The target was a DUF2147 domain-containing protein from Aureimonas endophytica. Its site consisted mostly of β-strands and their connecting loops, with hydrophobic side chains lying among charged ones.

Target sequence: MAAPPKPADETVDGGAIARPCEVTMTRRLLAVLLAVSALGHPAAAAEPILGDWLIPNGEIATAKACGPSFCIIAASGKYKGRQVARVSGTAPLYLGEVIDPTTGKSYEGSAKVEGASLTLKGCAFKIVCRSHVWKRR

Starting minibinder, 65 residues: QKFNAKEFMSLFGPGYKFEPNEKLTLSPKQLKQAIEIAESLYEDGEYEAYEKLSKFIIRQLKKQQ

This is the structural model for those sequences.
Amino acid sequence: MAAPPKPADETVDGGAIARPCEVTMTRRLLAVLLAVSALGHPAAAAEPILGDWLIPNGEIATAKACGPSFCIIAASGKYKGRQVARVSGTAPLYLGEVIDPTTGKSYEGSAKVEGASLTLKGCAFKIVCRSHVWKRR
Amino acid sequence: QKFNAKEFMSLFGPGYKFEPNEKLTLSPKQLKQAIEIAESLYEDGEYEAYEKLSKFIIRQLKKQQ
Repeated sequence: MAAPPKPADETVDGGAIARPCEVTMTRRLLAVLLAVSALGHPAAAAEPILGDWLIPNGEIATAKACGPSFCIIAASGKYKGRQVARVSGTAPLYLGEVIDPTTGKSYEGSAKVEGASLTLKGCAFKIVCRSHVWKRR
Repeated sequence: QKFNAKEFMSLFGPGYKFEPNEKLTLSPKQLKQAIEIAESLYEDGEYEAYEKLSKFIIRQLKKQQ
């Protein structure tokens, strides 16, 4: 009892506070303008995820721009034409979802591009993940 | 709703690697689900993945102590 918590005289709550989320109206037009900004999408050649990827089973998947995202489409095989991923961001790690074309079920996922390799990862229930490495065609 | 290791992302060919999502902190609901996933991995013969997930579950439980 000789050590009361008083030493924690933390003036602390200097009111530094709680503004962060509450500044909704400063979602001002400025932020929107920056988001829309001229960059739009980098040139196709500038995003390393774009192009054809060889899956170890011998099939091809193609990554292309789809709005603000990148969609990966099966380009050959039984599921030709089906979307198998949709991810966003910039190299080297793109985040989004992986879609099983057999069931249509989506999983939280990512694509990581390192040189000529694309690592595609999908996670079931966010708990366990399965990943595979594709090679640039 | 039961996890099926044989079907999970199996169409991308061989060379898959199963791993726990090491960045995740399991809620009580997710802990129960993780145990069910581990059982499915074991039943489907994915023993290496089973061991990794089981160790991950144990680490999560030890954090609560």

Binding was never measured, and all structures and outcomes described here were computational predictions. Each step applied one or more swaps to the template, the best binder up to that point.

In step 1, F3L/F8L ranked worse than the starting design. Binder F3 had rested against target A124 and F125, and binder F8 against target Y107, C123, A124 and R130. The variant could not be placed reliably. Leucine may have filled these spaces less well than a flat ring, but the two swaps were not separated.

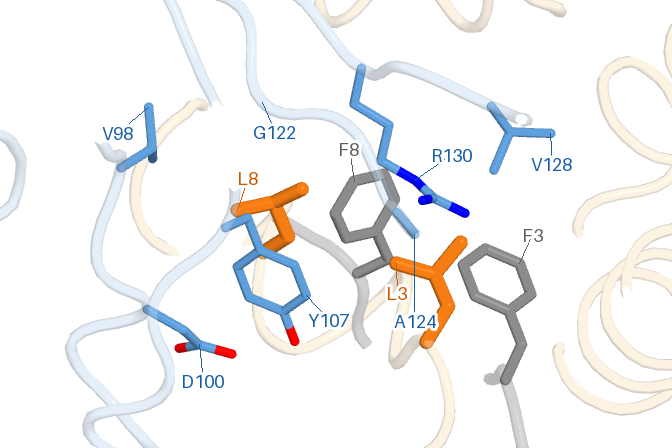
F3L/F8L near target Y107, A124 and R130, with old side chains gray, new ones orange and target residues blue. In every panel, a dashed line is a polar contact in that particular model; the discussion ignores those that don't recur across predictions.

In step 2, P20K was predicted to be deleterious. Binder P20, in the binder's strand, had only grazed target I127 and V128, and the variant's binding mode was uncertain. A charged lysine may have suited these nonpolar neighbors poorly.

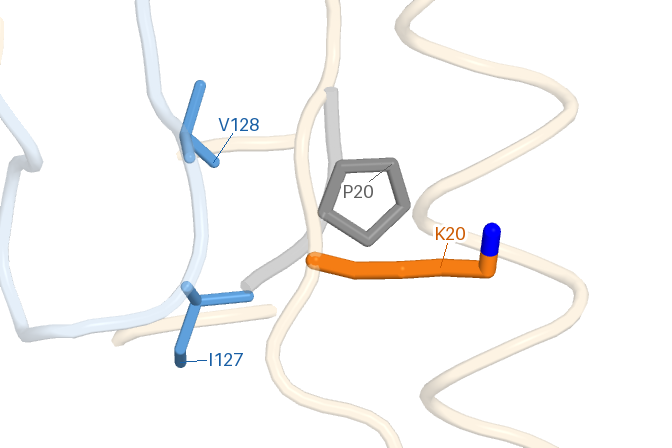
P20K beside target I127 and V128.

Step 3, A34I, had a strongly negative predicted effect. Binder A34, in the first helix, had touched target I127. No dependable complex emerged, possibly because a branched side chain crowded a space suited to a methyl group.

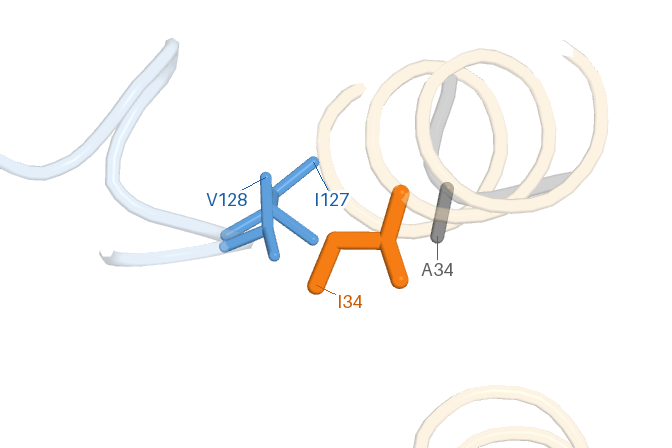
A34I with target I127 and V128, the two designs superposed.

Step 4, A34D, also ranked far worse and left the binder's position unresolved. Aspartate would have put a charge against target I127. Together, the two swaps suggested that this position needed to be both small and nonpolar.

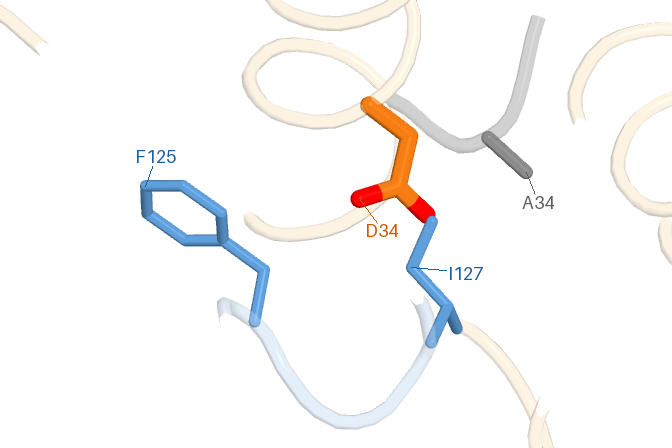
A34D near target F125 and I127.

With F3M/Y16F in step 5, predicted affinity fell. The swaps removed the binder ring next to target A124 and F125, and the hydroxyl of a loop tyrosine lying against target R130 and H132. Either loss could have mattered, and the new contacts were too uncertain to interpret.

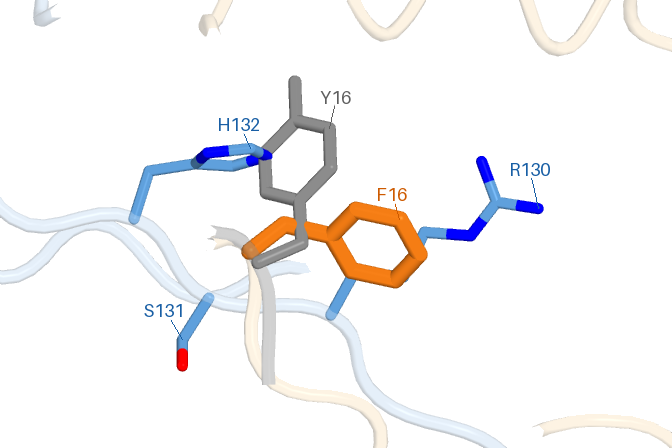
Y16F beside target R130, S131 and H132.

With Q33L in step 6, predicted affinity rose sharply, and the variant became the template. Binder Q33, in the first helix, had contacted target F125, whereas leucine reached both F125 and I127. Replacing a polar amide with hydrocarbon probably covered this hydrophobic patch better. Elsewhere, binder E7 gained contact with target T103 and a salt bridge to K105, while binder L11 and F12 lost touch with target P101 and W134, respectively.

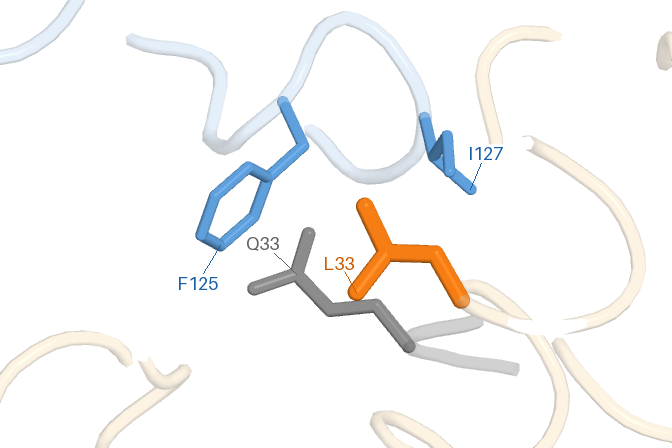
Q33L near target F125 and I127.

In step 7, A49D was predicted to be strongly deleterious. Binder A49, in the second helix, had no persistent target contact, and the variant could not be positioned with confidence. The contacts did not explain the result, although aspartate, a poor helix former, might have disturbed the binder's own fold.

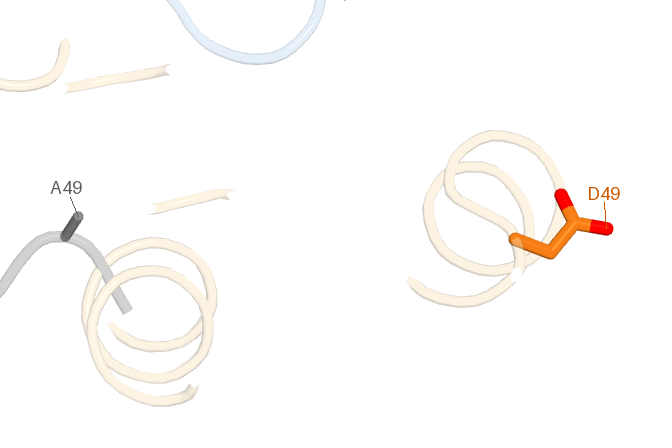
A49D with the two designs superposed and no target residue close enough to draw.

Step 8, F8K, ranked far worse. In the template, this binder loop ring lay among target Y107, C123, A124, V128, C129 and R130. Lysine gave no trustworthy complex, plausibly because it brought a positive charge into a largely nonpolar pocket bordered by an arginine.

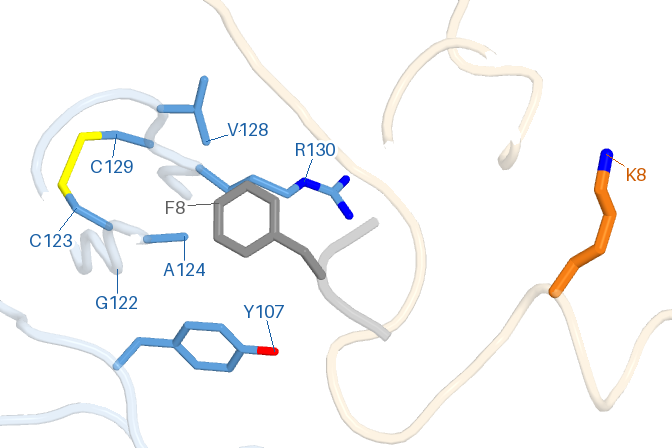
F8K among target Y107, C123, V128 and R130, the two designs superposed.

The predicted effect of N21D in step 9 was strongly negative. Binder N21, just past the strand, had hydrogen-bonded to the backbone of target K126 and leaned against I127. Aspartate lost both interactions, keeping only a main-chain hydrogen bond to target I127, and the salt bridge from binder E7 to target K105 also disappeared. A likely cause was that the asparagine amide can donate a hydrogen bond to a backbone carbonyl, whereas a carboxylate cannot.

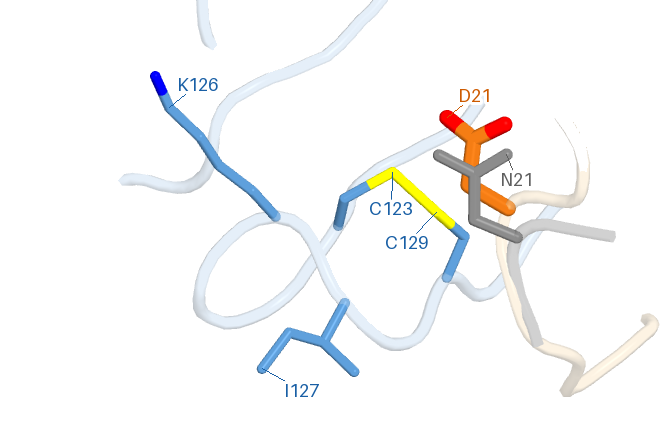
N21D with target C123, K126, I127 and C129.

In step 10, M9E/F18K lowered predicted affinity steeply. Binder M9, in the N-terminal loop, had contacted target R130, and binder F18, in the strand, had covered target V128. The variant's placement was unclear. Charging two hydrophobic contact residues probably made them costly to bury, though neither swap was tested alone.

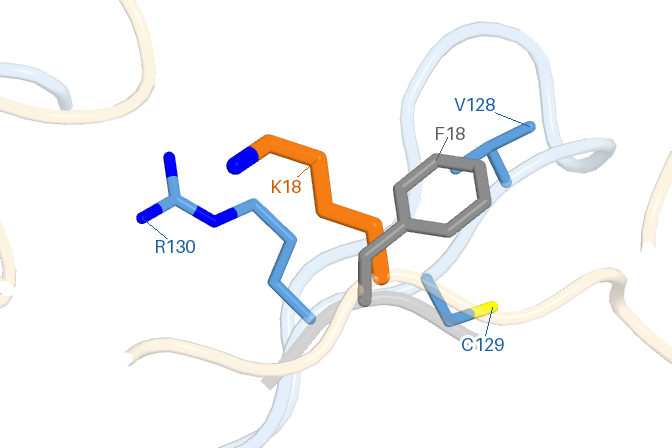
F18K beside target V128, C129 and R130.

Step 11, E19P, ranked far worse. The main chain of binder E19 had hydrogen-bonded to that of target C129, pairing the two strands. Proline lacks an amide hydrogen and distorts strands, which could explain why no reliable arrangement was found.

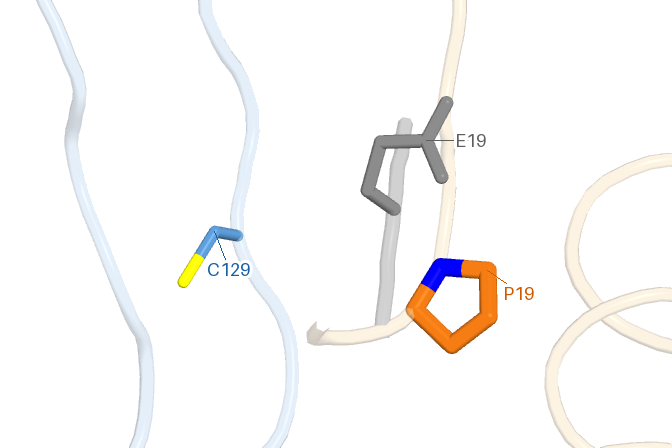
E19P opposite target C129, the two designs superposed.

In step 12, F12L/I37L was predicted to be highly deleterious. Binder loop residue F12 had touched target V98 and L120; leucine kept L120 but exchanged V98 for H132. In the first helix, binder L37 retained the isoleucine's contacts with target I127 and V128 and added F125. Binder Y16 also lost contact with target H132. Loss of the ring may have loosened the loop, but a cost from the helix swap could not be excluded.

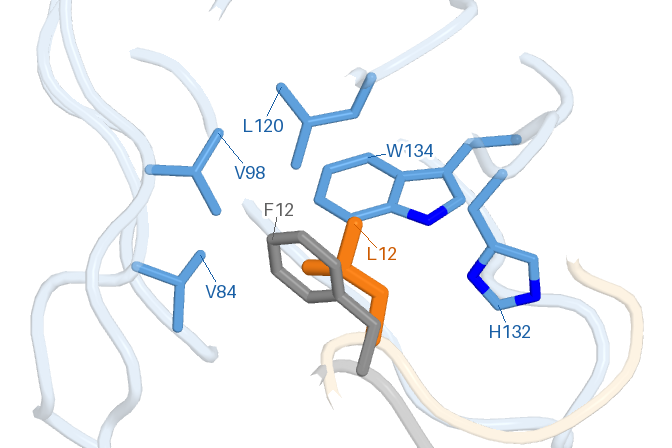
F12L among target V84, V98, L120, H132 and W134.

With F8V in step 13, predicted affinity fell sharply, and the binding mode was undefined. Valine was probably too short to span the target pocket from Y107 to R130 as binder F8 had. Alongside the leucine and lysine variants, this suggested a need for a large aromatic side chain.

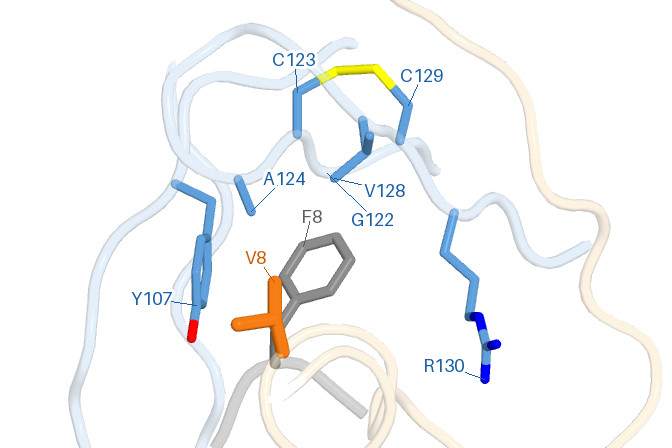
F8V among target Y107, C123, V128 and R130.

In step 14, E7G/L11Y was predicted to be beneficial, and both loop swaps joined Q33L in the template. Binder L11 had lain against target D100 and Y107. Tyrosine instead met target I55, Y79, V84 and P101, with backbone-mediated hydrogen bonds to N57 and D100. Binder G7 gave up the glutamate's contacts with target T103 and K105 but hydrogen-bonded through its backbone to target Y107. Glycine's flexibility may have let the loop settle differently while the larger ring reached another hydrophobic patch, but neither swap could be credited alone.

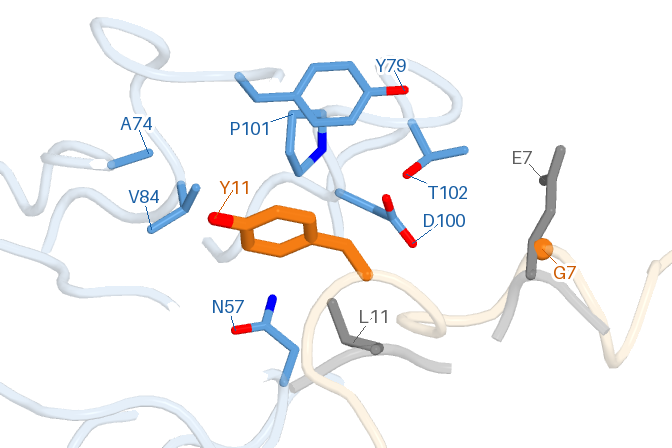
E7G/L11Y near target N57, Y79, V84, D100 and P101, the two designs superposed.

Step 15, P20V, ranked better and was carried forward. Binder P20 had skimmed target I127 and V128, and valine merely brushed I127, so direct contact did not explain the gain. Valine favors strand geometry more than proline or the lysine tried earlier, and may have steadied the pairing without adding charge. Farther away, binder M9 gained contact with target V98, and binder S10 a hydrogen bond to target D100.

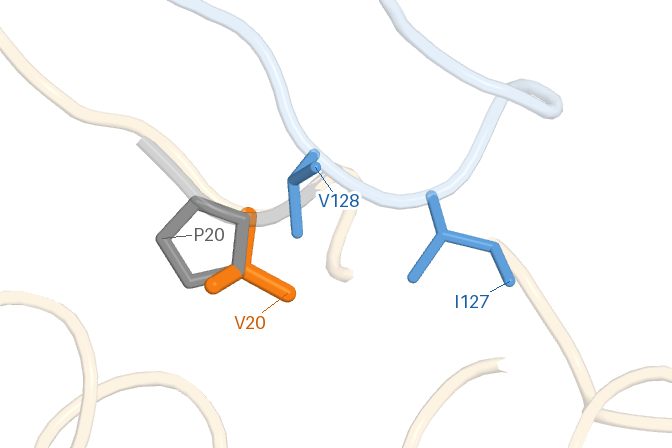
P20V beside target I127 and V128.

In step 16, E46D was predicted to be neutral, leaving the template unchanged. Both acids formed a salt bridge from this binder loop to target R130, so the shorter side chain apparently sufficed.

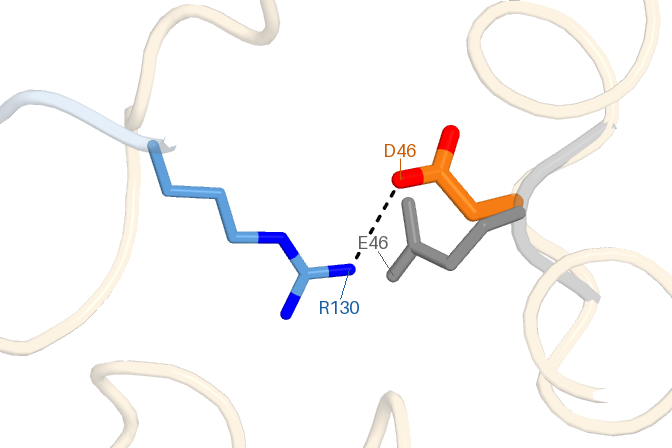
E46D near target R130.

Step 17, E19D, ranked about the same as the template and was not retained. Binder D19 kept the main-chain hydrogen bond to target C129 but lost the glutamate's salt bridge to target K121. Taken with E19P, this implied that backbone pairing mattered more here than the ion pair.

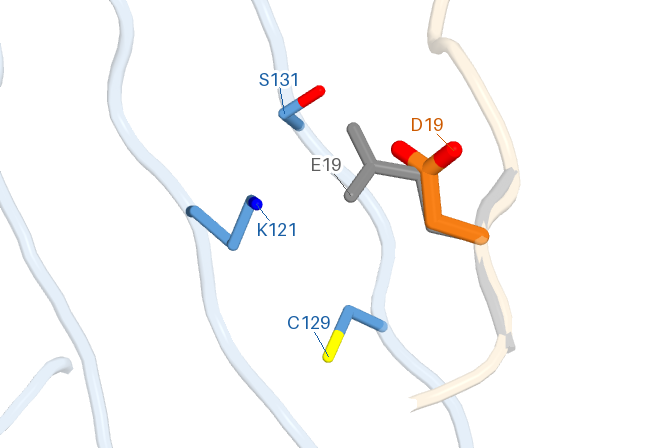
E19D with target K121, C129 and S131.

The best design overall carried E7G/L11Y/P20V/Q33L. It ranked far better than the start, and its interface was predicted with confidence.

Final sequence: QKFNAKGFMSYFGPGYKFEVNEKLTLSPKQLKLAIEIAESLYEDGEYEAYEKLSKFIIRQLKKQQ

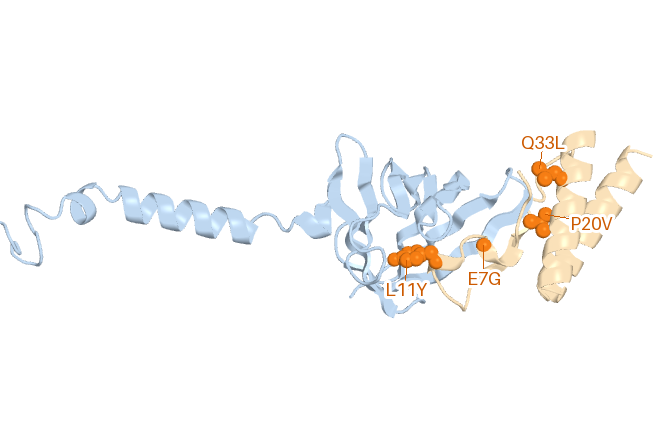
The whole final complex, with the target pale blue, the binder pale orange and side chains that differ from the start as orange spheres.

Overall, the predictions favored a binder strand, residues 17 to 20, paired with the backbone of target C129 and S131, with valine at position 20 and a hydrogen-bond-donating asparagine at 21. In the binder's N-terminal loop, they favored phenylalanine at 8 for the pocket between target Y107 and R130. Evidence from paired swaps alone also supported aromatic residues at binder positions 3, 11, 12 and 18, glycine at 7 and methionine at 9. Over target F125 and I127, the preferred helix offered a hydrophobic leucine at 33 and a small alanine at 34. Either acid was tolerated at binder positions 19 and 46. The predictions argued against shrinking F8, adding bulk at 34, placing proline at 19, and introducing lysine at 8 or 20 or aspartate at 21, 34 or 49.